Side-chain changes in a nanobody designed against argininosuccinate lyase

A site built from beta strands and a glycine-rich loop poses a mixed chemical problem. Its exposed backbone needs hydrogen-bond partners, its aliphatic side chains need cover from water, and its glutamates are costly to bury without a donor nearby. Here the site belongs to argininosuccinate lyase from Paracoccaceae, possibly a single domain of it, and the binder is a nanobody. All structures and shifts in binding are computed predictions, unconfirmed by measurement.

Target sequence: MIGRSAFTVVALAAMTLPALADDVTFTLSNMSSADLTEFYASPVGNDNWEENILGGGVLSAGASGEVTINGAQGCDYDLRMVFADGDVVEDSSNICDTATYTIQ

Starting nanobody: QVQLVESGGGMVQPGGSLRLSCAASGFTFGSYAMSWVRRAPGKGPEWVSSITSSSSIILYADSVKGRFTISRDNAKNTLYLQMNSLKPEDTALYYCAKISGEGGKTYEDWGQGTQVTVSS

Folding the sequences together gives this model.
């Protein structure tokens, strides 16, 4: 009787690879009147402080840059943007559906 | 103390390529985001590209996207910038910078820079 072997596969399927999203690329467009001086992105629900990606530079008012998130952990990301005039914008976005994220 | 040493600059013709390196020491390189910033003659600093500590997020200024590639090797404590299709407007002193997560106007640590000159 060989019926016991049929269900060992279930554990392997549950532990194979997490579903990894491909790299996600979008345009960050600063159409506001202020220079963007800090930019942060992290998966929704992550309360860890993320790194300031623009710490060494400025995305000027009217300028754009390309953002690539390698191996995105899902599609929903929290974004934090700090401007030279002290304004802070926090938002959540579906980065998988976003071609351009525009700040106004 | 933090030390950042850029190398790989030089003179090239338009359309040429260069690969910049930044050797880092004096801090845990793999724990920090890094960036390349350039300063053209008579101009203020211009942000070029940034990469997070794990390379999970990469940014390029529109002026260089598709031509420049930032990368890092945390095992070698080295930051790289591959520059292809170089243009005269890419002529500048290129610095690597350590990003500390403070306000965007403050760099805590910069290297000495490496000169890139693109001219015919």
């Amino acid at each position: 009787m060989i019926g016991r072997s049929a269900f060992t596969v279930v554990a392997l399927a549950a532990m194979t690879l997490p579903a990894l999203a491909d790299d996600v690329t979008f345009t960050l467009s600063n159409m506001s009147s202020a220079d963007l001086t800090e930019f942060y992105a992290s998966p929704v629900g992550n309360d860890n402080w993320e790194e300031n990606i623009l710490g060494g530079g400025v995305l000027s008012a009217g300028a754009s840059g390309e953002v690539t998130i390698n191996g995105a952990q899902g599609c929903d990301y929290d974004l934090r943007m700090v401007f030279a005039d002290g304004d802070v914008v926090e938002d959540s976005s579906n980065i998988c559906d976003t071609a351009t994220y525009t700040i106004q | 103390q933090v030390q950042l040493v850029e190398s790989g600059g030089g003179m090239v013709q338009p359309g040429g390529s260069l690969r910049l390196s930044c050797a880092a020491s004096g801090f845990t390189f793999g724990s920090y985001a890094m960036s390349w910033v350039r300063r053209a003659p008579g101009k203020g600093p211009e942000w070029v590209s940034s990469i997070t500590s794990s390379s999970s997020i990469i940014l390029y200024a529109d002026s260089v996207k598709g031509r420049f590639t930032i990368s890092r090797d945390n095992a070698k404590n080295t930051l790289y910038l591959q520059m292809n299709s170089l243009k005269p407007e890419d002529t500048a002193l290129y610095y690597c910078a350590k990003i500390s997560g403070e306000g965007g106007k403050t760099y805590e640590d910069w290297g000495q820079g490496t000169q890139v000159t693109v001219s015919s």

Numbering runs sequentially along each chain and follows no antibody scheme. In the starting model, binder Ser56, Ile58, Tyr60 and Asp62 pair backbone to backbone with target Asn70, Thr68, Glu66 and Ser64, respectively. Binder Trp47, Ile57 and Leu59 cover a hydrophobic patch that includes target Ile53 and Leu54, while binder Ala33 and Ser53 hydrogen-bond to target Glu51. Each round modifies the current lead, the best design so far, beginning with this one.

Round 1 tries Ser55Arg with Glu102Ile, and predicted binding drops. In CDR2, Arg55 keeps the backbone hydrogen bond that serine makes to target Asn70. In CDR3, Ile102 only grazes target Tyr40, where the glutamate has no stable contact. Binder Ala33 also loses its backbone bond to target Glu51. The new side chains add little to the interface, but the cause of the decline is unresolved.

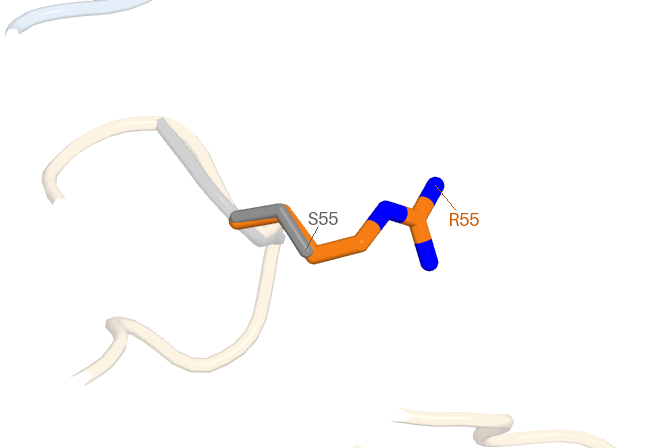
Ser55Arg, with no target residue near enough to draw; close-ups show the old side chain in gray, the new one in orange and target residues in blue. The close-ups each come from a single predicted structure, whose polar contacts are dashed; the discussion ignores those that don't recur across predictions.

For Ser35Asn with Ser56Leu in round 2, the prediction is that binding deteriorates sharply. In the current lead, Ser35 of CDR1 lightly touches target Gly56, and Ser56 of CDR2 pairs with the backbone of target Asn70. The variant cannot be placed reliably on the target, so its contacts are unknown. Crowding by the larger asparagine is one possibility, though either change could be responsible.

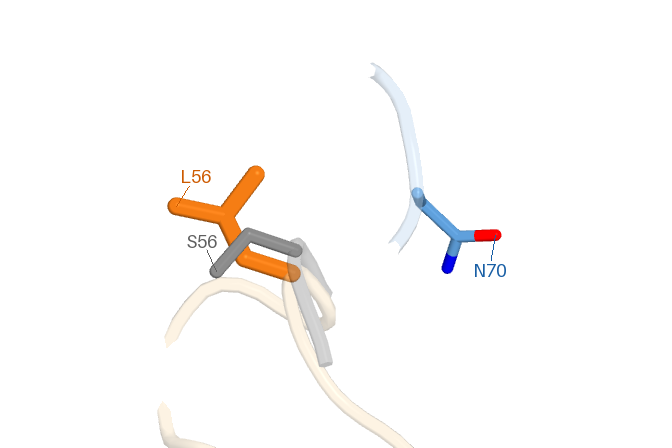
Binder Ser56Leu beside target Asn70.

Relative to the current lead, Ser50Val with Gly103Lys in round 3 makes the modelled interaction far weaker. Ser50 in CDR2 hydrogen-bonds to the backbone of target Ile53, whereas Gly103 in CDR3 has no lasting contact. No dependable complex emerges for the variant. Valine cannot replace the hydroxyl as a partner for the target backbone, which may matter, but the lysine's effect is not separated.

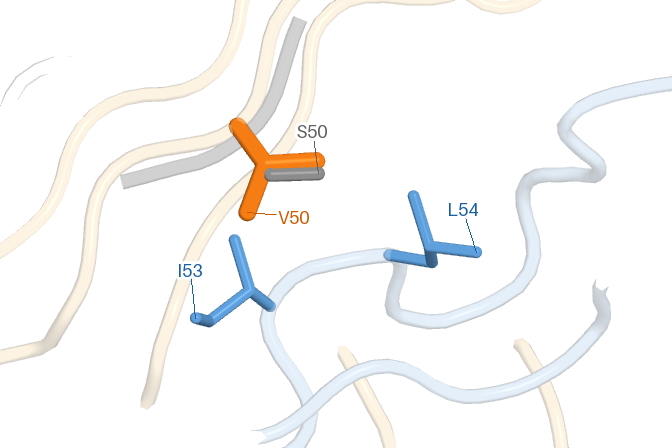
Binder Ser50Val with target Ile53 and Leu54.

Round 4 tries Ser56Leu with Tyr107Lys, and binding falls in the model. Leu56 preserves the backbone pairing with target Asn70. In CDR3, Tyr107 rests against target Gly56 and hydrogen-bonds to its backbone, while Lys107 makes no persistent contact. A flat ring suits the exposed backbone of a glycine loop, so its removal is a plausible cost, although the leucine may contribute.

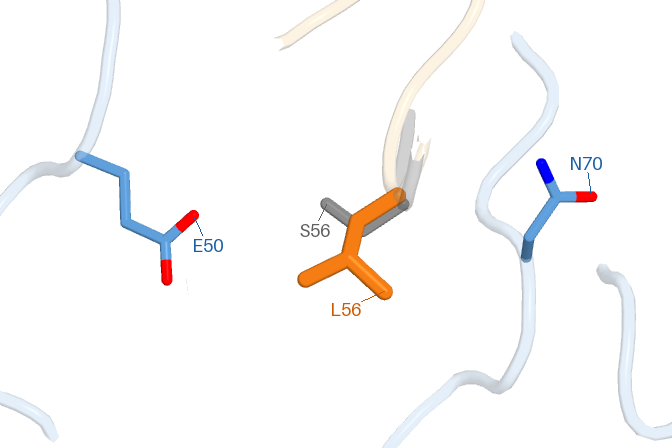
Binder Ser56Leu with target Glu50 and Asn70.

The result for Leu59Pro in round 5 is a large loss of predicted binding. Binder Leu59, in CDR2, lies against target Ile53, Leu54 and Val67, between two residues that pair with the target strand. The proline variant has no trustworthy bound arrangement. Proline offers less hydrophobic reach and constrains the backbone, so it probably disturbs both the packing and the strand geometry.

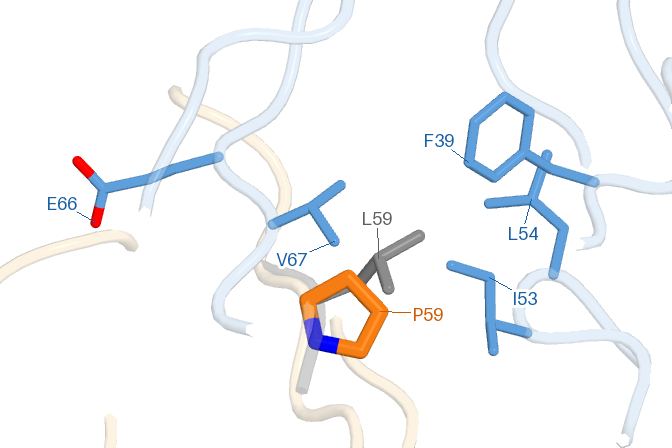
Binder Leu59Pro among target Phe39, Ile53, Leu54, Glu66 and Val67.

Compared with the current lead, Ile57Val with Gly103Leu in round 6 weakens the computed interaction. Ile57 in CDR2 contacts target Ala41, Ile53 and Ile69, and valine, one carbon smaller, no longer reaches Ala41. Leu103 gains a contact with target Tyr40 that glycine lacks. The pair suggests that filling the hydrophobic patch matters more than this added contact, though neither change is tested alone.

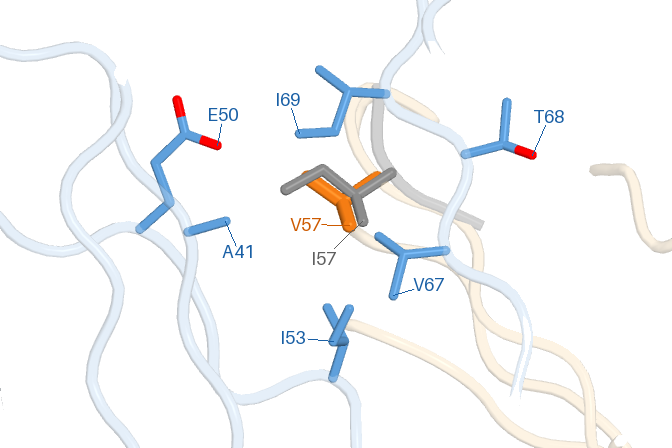
Binder Ile57Val with nearby target residues, including Ala41, Ile53 and Ile69.

Round 7 tries Gly101Ser with Tyr107Trp, and predicted binding holds steady. Neither glycine nor serine at CDR3 position 101 engages the target consistently. Trp107 gives up the tyrosine's hydrogen bond but spreads over target Gly57 as well as Gly56, and binder Ala33 loses its backbone bond to target Glu51. Broader aromatic packing may offset these losses. The changes are not kept.

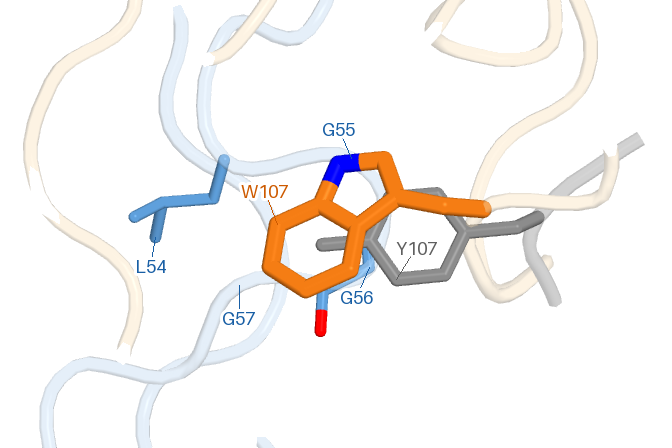
Binder Tyr107Trp beside target Leu54, Gly55, Gly56 and Gly57.

For Ser53Gly with Glu102Arg in round 8, modelled binding deteriorates severely. Ser53 in CDR2 holds target Glu51 through both its backbone and its hydroxyl, while binder Glu102 has no regular partner. The variant yields no reliable placement. Glycine removes a donor to the carboxylate and loosens the loop, a likely explanation, although the arginine cannot be excluded.

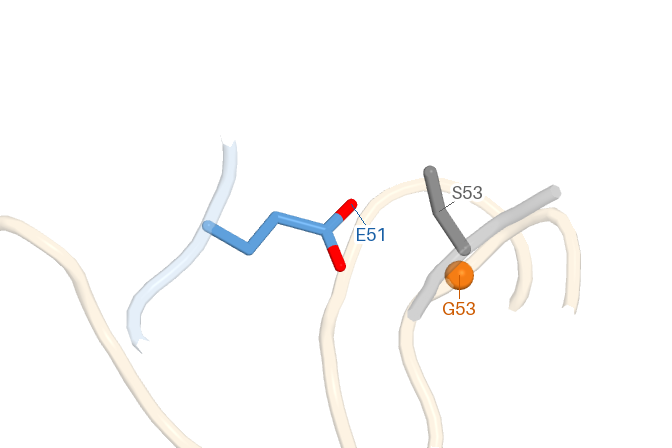
Binder Ser53Gly beside target Glu51.

Relative to the current lead, Gly101Ala in round 9 leaves the predicted interaction neither stronger nor weaker. Neither residue makes a sustained contact with the target. The added methyl group appears to be tolerated without finding a partner, and glycine stays.

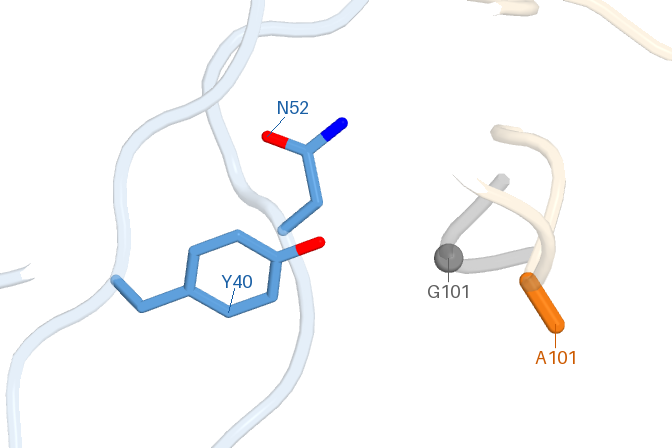
Binder Gly101Ala with target Tyr40 and Asn52.

Round 10 tries Ile58Met, and computed binding stays about level. This CDR2 position keeps its backbone pairing with target Thr68, and the longer methionine adds packing against target Thr68 and Asn70. Elsewhere, the backbone bond from binder Ala33 to target Glu51 disappears. The extra contact brings no net gain, and the starting design remains the current lead.

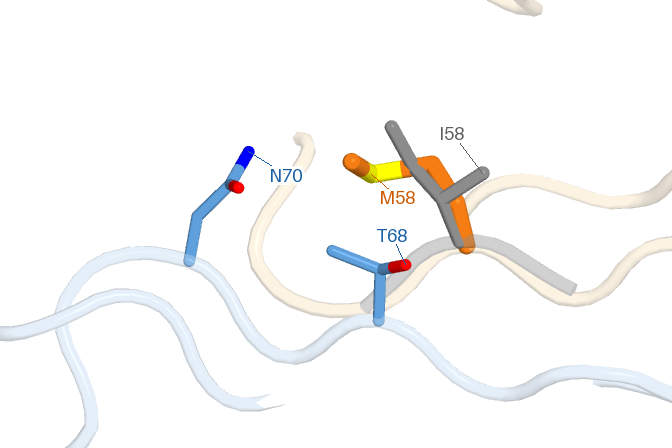
Binder Ile58Met with target Thr68 and Asn70.

The result for Ser56Asp in round 11 is that predicted binding improves. Aspartate makes the same backbone pairing with target Asn70 as serine and gains no new contact. The contacts therefore do not explain the benefit, and simple charge attraction is an unlikely reason on this acidic target. Asp56 is carried forward in the current lead.

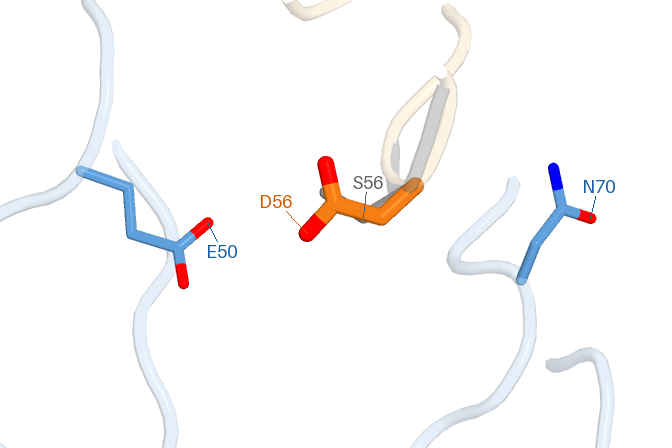
Binder Ser56Asp with target Glu50 and Asn70.

Against this new lead, Ala33Asp with Ser55Gly in round 12 makes the modelled interaction much weaker. Ala33 in CDR1 touches target Glu51 and bonds to it through the backbone, while the backbone of Ser55 bonds to target Asn70. The variant's position on the target is too uncertain to interpret. Repulsion between Asp33 and target Glu51 is a reasonable inference, with glycine's flexibility a possible further cost.

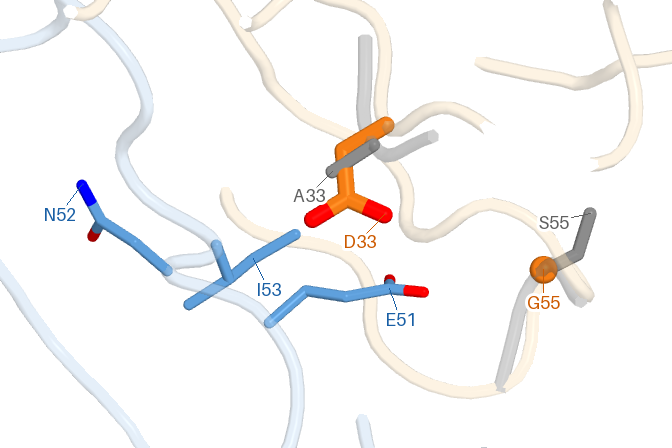
Binder Ala33Asp and Ser55Gly with target Glu51, Asn52 and Ile53.

Round 13 tries Ser53Glu with Ile99Val, and predicted binding drops steeply. In the current lead, Ser53 bonds to target Glu51, and Ile99 of CDR3 lies against target Asn52 and Gly55. No credible complex is obtained after the changes. One replaces a hydrogen-bond donor with a negative charge and the other shortens a packing side chain, so this round alone cannot divide the loss between them.

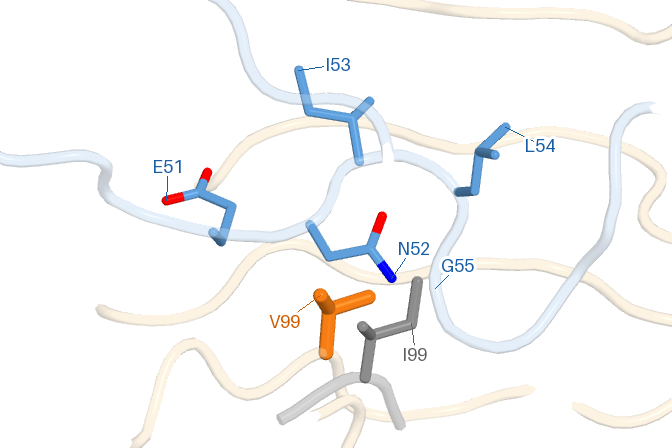
Binder Ile99Val beside the target loop from Glu51 to Gly55.

For Ser53Glu alone in round 14, computed binding deteriorates greatly. The serine's hydrogen bonds to target Glu51 give way to two carboxylates in close proximity. Binder Thr52 loses contact with target Glu51, binder Leu59 trades target Leu54 for Phe39, and binder Ile99 picks up target Ile53. This change suffices for a large loss without Ile99Val, probably through both lost bonding and charge repulsion.

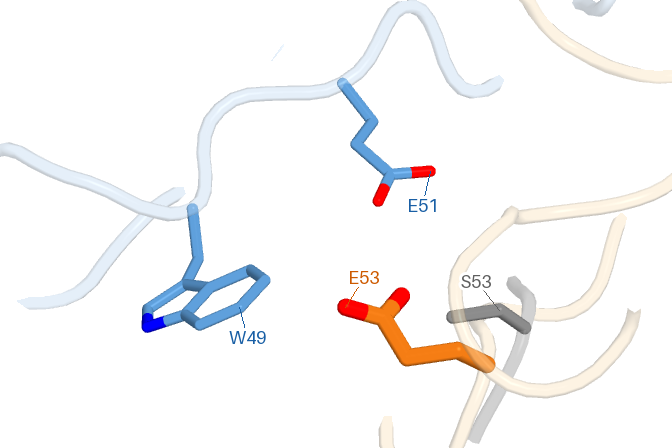
Binder Ser53Glu with target Trp49 and Glu51.

Relative to the current lead, Tyr32Phe with Ser53Asn in round 15 makes the predicted interaction far weaker. Tyr32 in CDR1 only brushes target Glu51, the residue that binder Ser53 holds, and the variant has no well-defined binding mode. Asparagine is neutral and can donate hydrogen bonds, so if it causes the loss, position 53 probably depends on serine's size and geometry as well as its polarity.

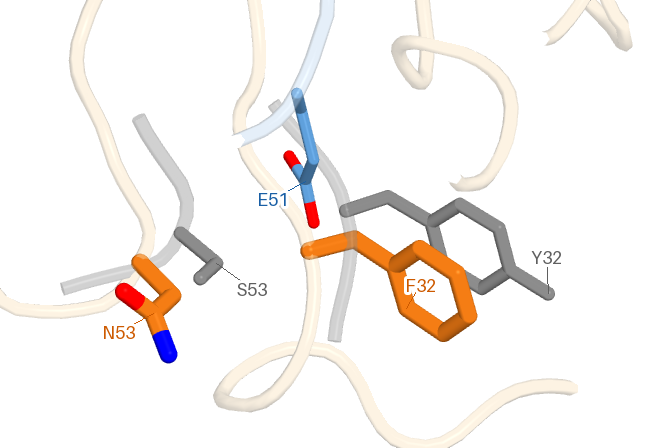
Binder Ser53Asn and Tyr32Phe with target Glu51.

Round 16 tries Tyr32Phe alone, and binding holds steady in the model. Phenylalanine makes the same marginal contact with target Glu51 as tyrosine, so the hydroxyl seems dispensable. This points to Ser53Asn as the main source of the preceding loss. The current lead keeps Tyr32.

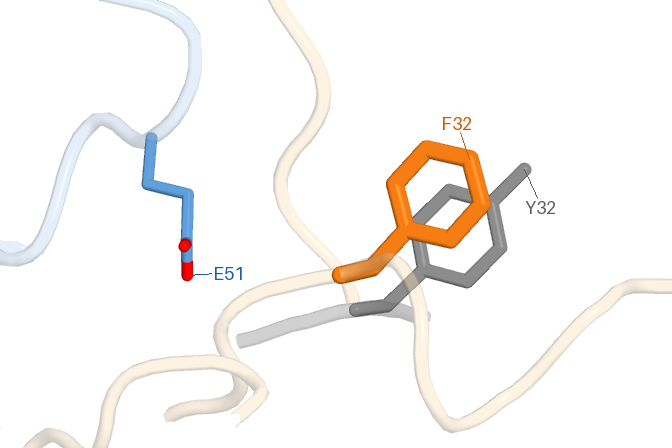
Binder Tyr32Phe beside target Glu51.

The result for Thr52Ser with Glu108Tyr in round 17 is better predicted binding. In CDR2, the smaller Ser52 only skims target Glu51 and Ile53, against which threonine packs. In CDR3, Tyr108 settles onto target Gly56, which the glutamate scarcely reaches. Binder Ala33 gains contact with target Ile53, and binder Ser35 gains hydrogen bonds to the backbone of target Gly55 and Gly57. Binder Ser50 loses its bond to target Ile53, and binder Leu59 its contact with target Leu54. Exchanging an acid for a ring may suit the glycine loop, and the smaller serine may let the interface resettle, but neither effect is isolated. Both changes enter the current lead.

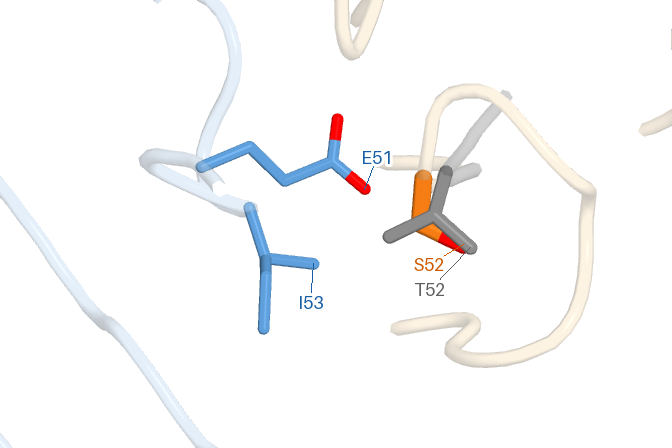
Binder Thr52Ser with target Glu51 and Ile53.

Compared with that lead, Ile58Leu with Gly101Tyr in round 18 strengthens the modelled interaction. Leu58 retains the backbone pairing with target Thr68, and Tyr101 forms a hydrogen bond to target Asn52 where glycine has no partner. Binder Leu59 regains target Leu54 while releasing Ile53, and the backbone pairing of binder Ser35 with target Gly55 is lost. Tyrosine's reach may supply what serine and alanine at position 101 do not, although Leu58 may share the credit. Both changes are kept.

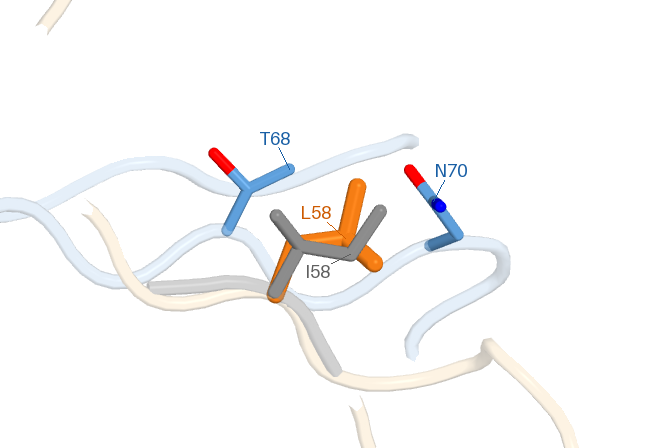
Binder Ile58Leu with target Thr68 and Asn70.

Round 19 tries Ala33Leu with Asp56Ile, and predicted binding falls sharply. In the current lead, Ala33 fits against target Glu51 and Ile53 and bonds to Glu51 through its backbone, while Asp56 pairs with target Asn70. The variant cannot be positioned with confidence. Leucine may overfill the space at position 33, and isoleucine removes the aspartate favored in round 11. Neither change is adopted.

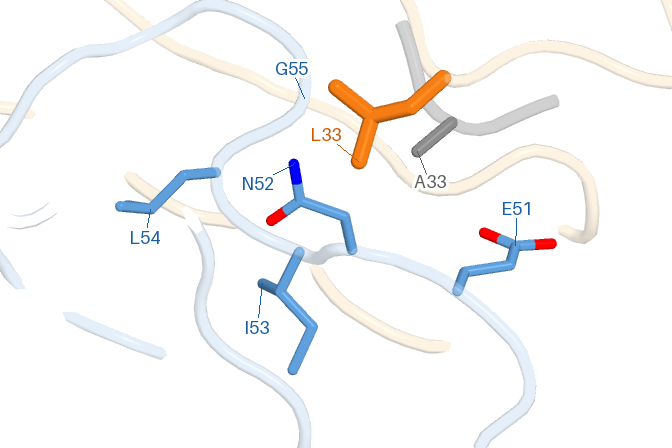
Binder Ala33Leu beside the target loop from Glu51 to Gly55.

The best design overall is the lead from round 18, which carries Thr52Ser, Ser56Asp, Ile58Leu, Gly101Tyr and Glu108Tyr. It is predicted to bind far better than the starting nanobody, and its interface is modelled with confidence.

Final nanobody: QVQLVESGGGMVQPGGSLRLSCAASGFTFGSYAMSWVRRAPGKGPEWVSSISSSSDILLYADSVKGRFTISRDNAKNTLYLQMNSLKPEDTALYYCAKISYEGGKTYYDWGQGTQVTVSS

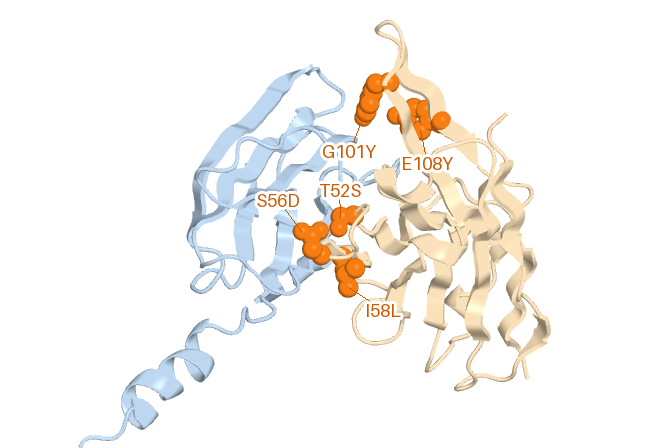
The whole final complex, with the target in pale blue, the binder in pale orange and the side chains that differ from the start as orange spheres.

The predictions favor a binder that pairs with the target strand and covers the hydrophobic patch beside it. Binder positions 56, 58, 60 and 62 supply the backbone pairing. Aspartate is preferred at 56 for reasons the contacts leave open, and position 58 accommodates isoleucine, methionine or leucine. The patch calls for full-sized hydrophobic side chains, with binder Ile57 on target Ile53 and Ile69, binder Leu59 on target Leu54 and Val67, and framework Trp47 on target Leu54, Gly57 and Leu59.

Around target Glu51, the models favor small binder residues, with alanine at 33 and especially serine at 53. Binder Ser35 and Ser50 offer compact hydroxyls to the backbone of the target loop. In CDR3, the favored arrangement places Ile99 and the ring of Tyr108 against that loop's glycines and extends Tyr101 to target Asn52, although each tyrosine is tested only alongside another change.

The clearest predicted liabilities are proline at binder position 59 and glutamate at 53. With less certainty, the paired changes also argue against glycine or asparagine at 53, an acidic or bulky residue at 33, asparagine at 35, valine at 50 or 57, an aliphatic residue at 56 and lysine at 107.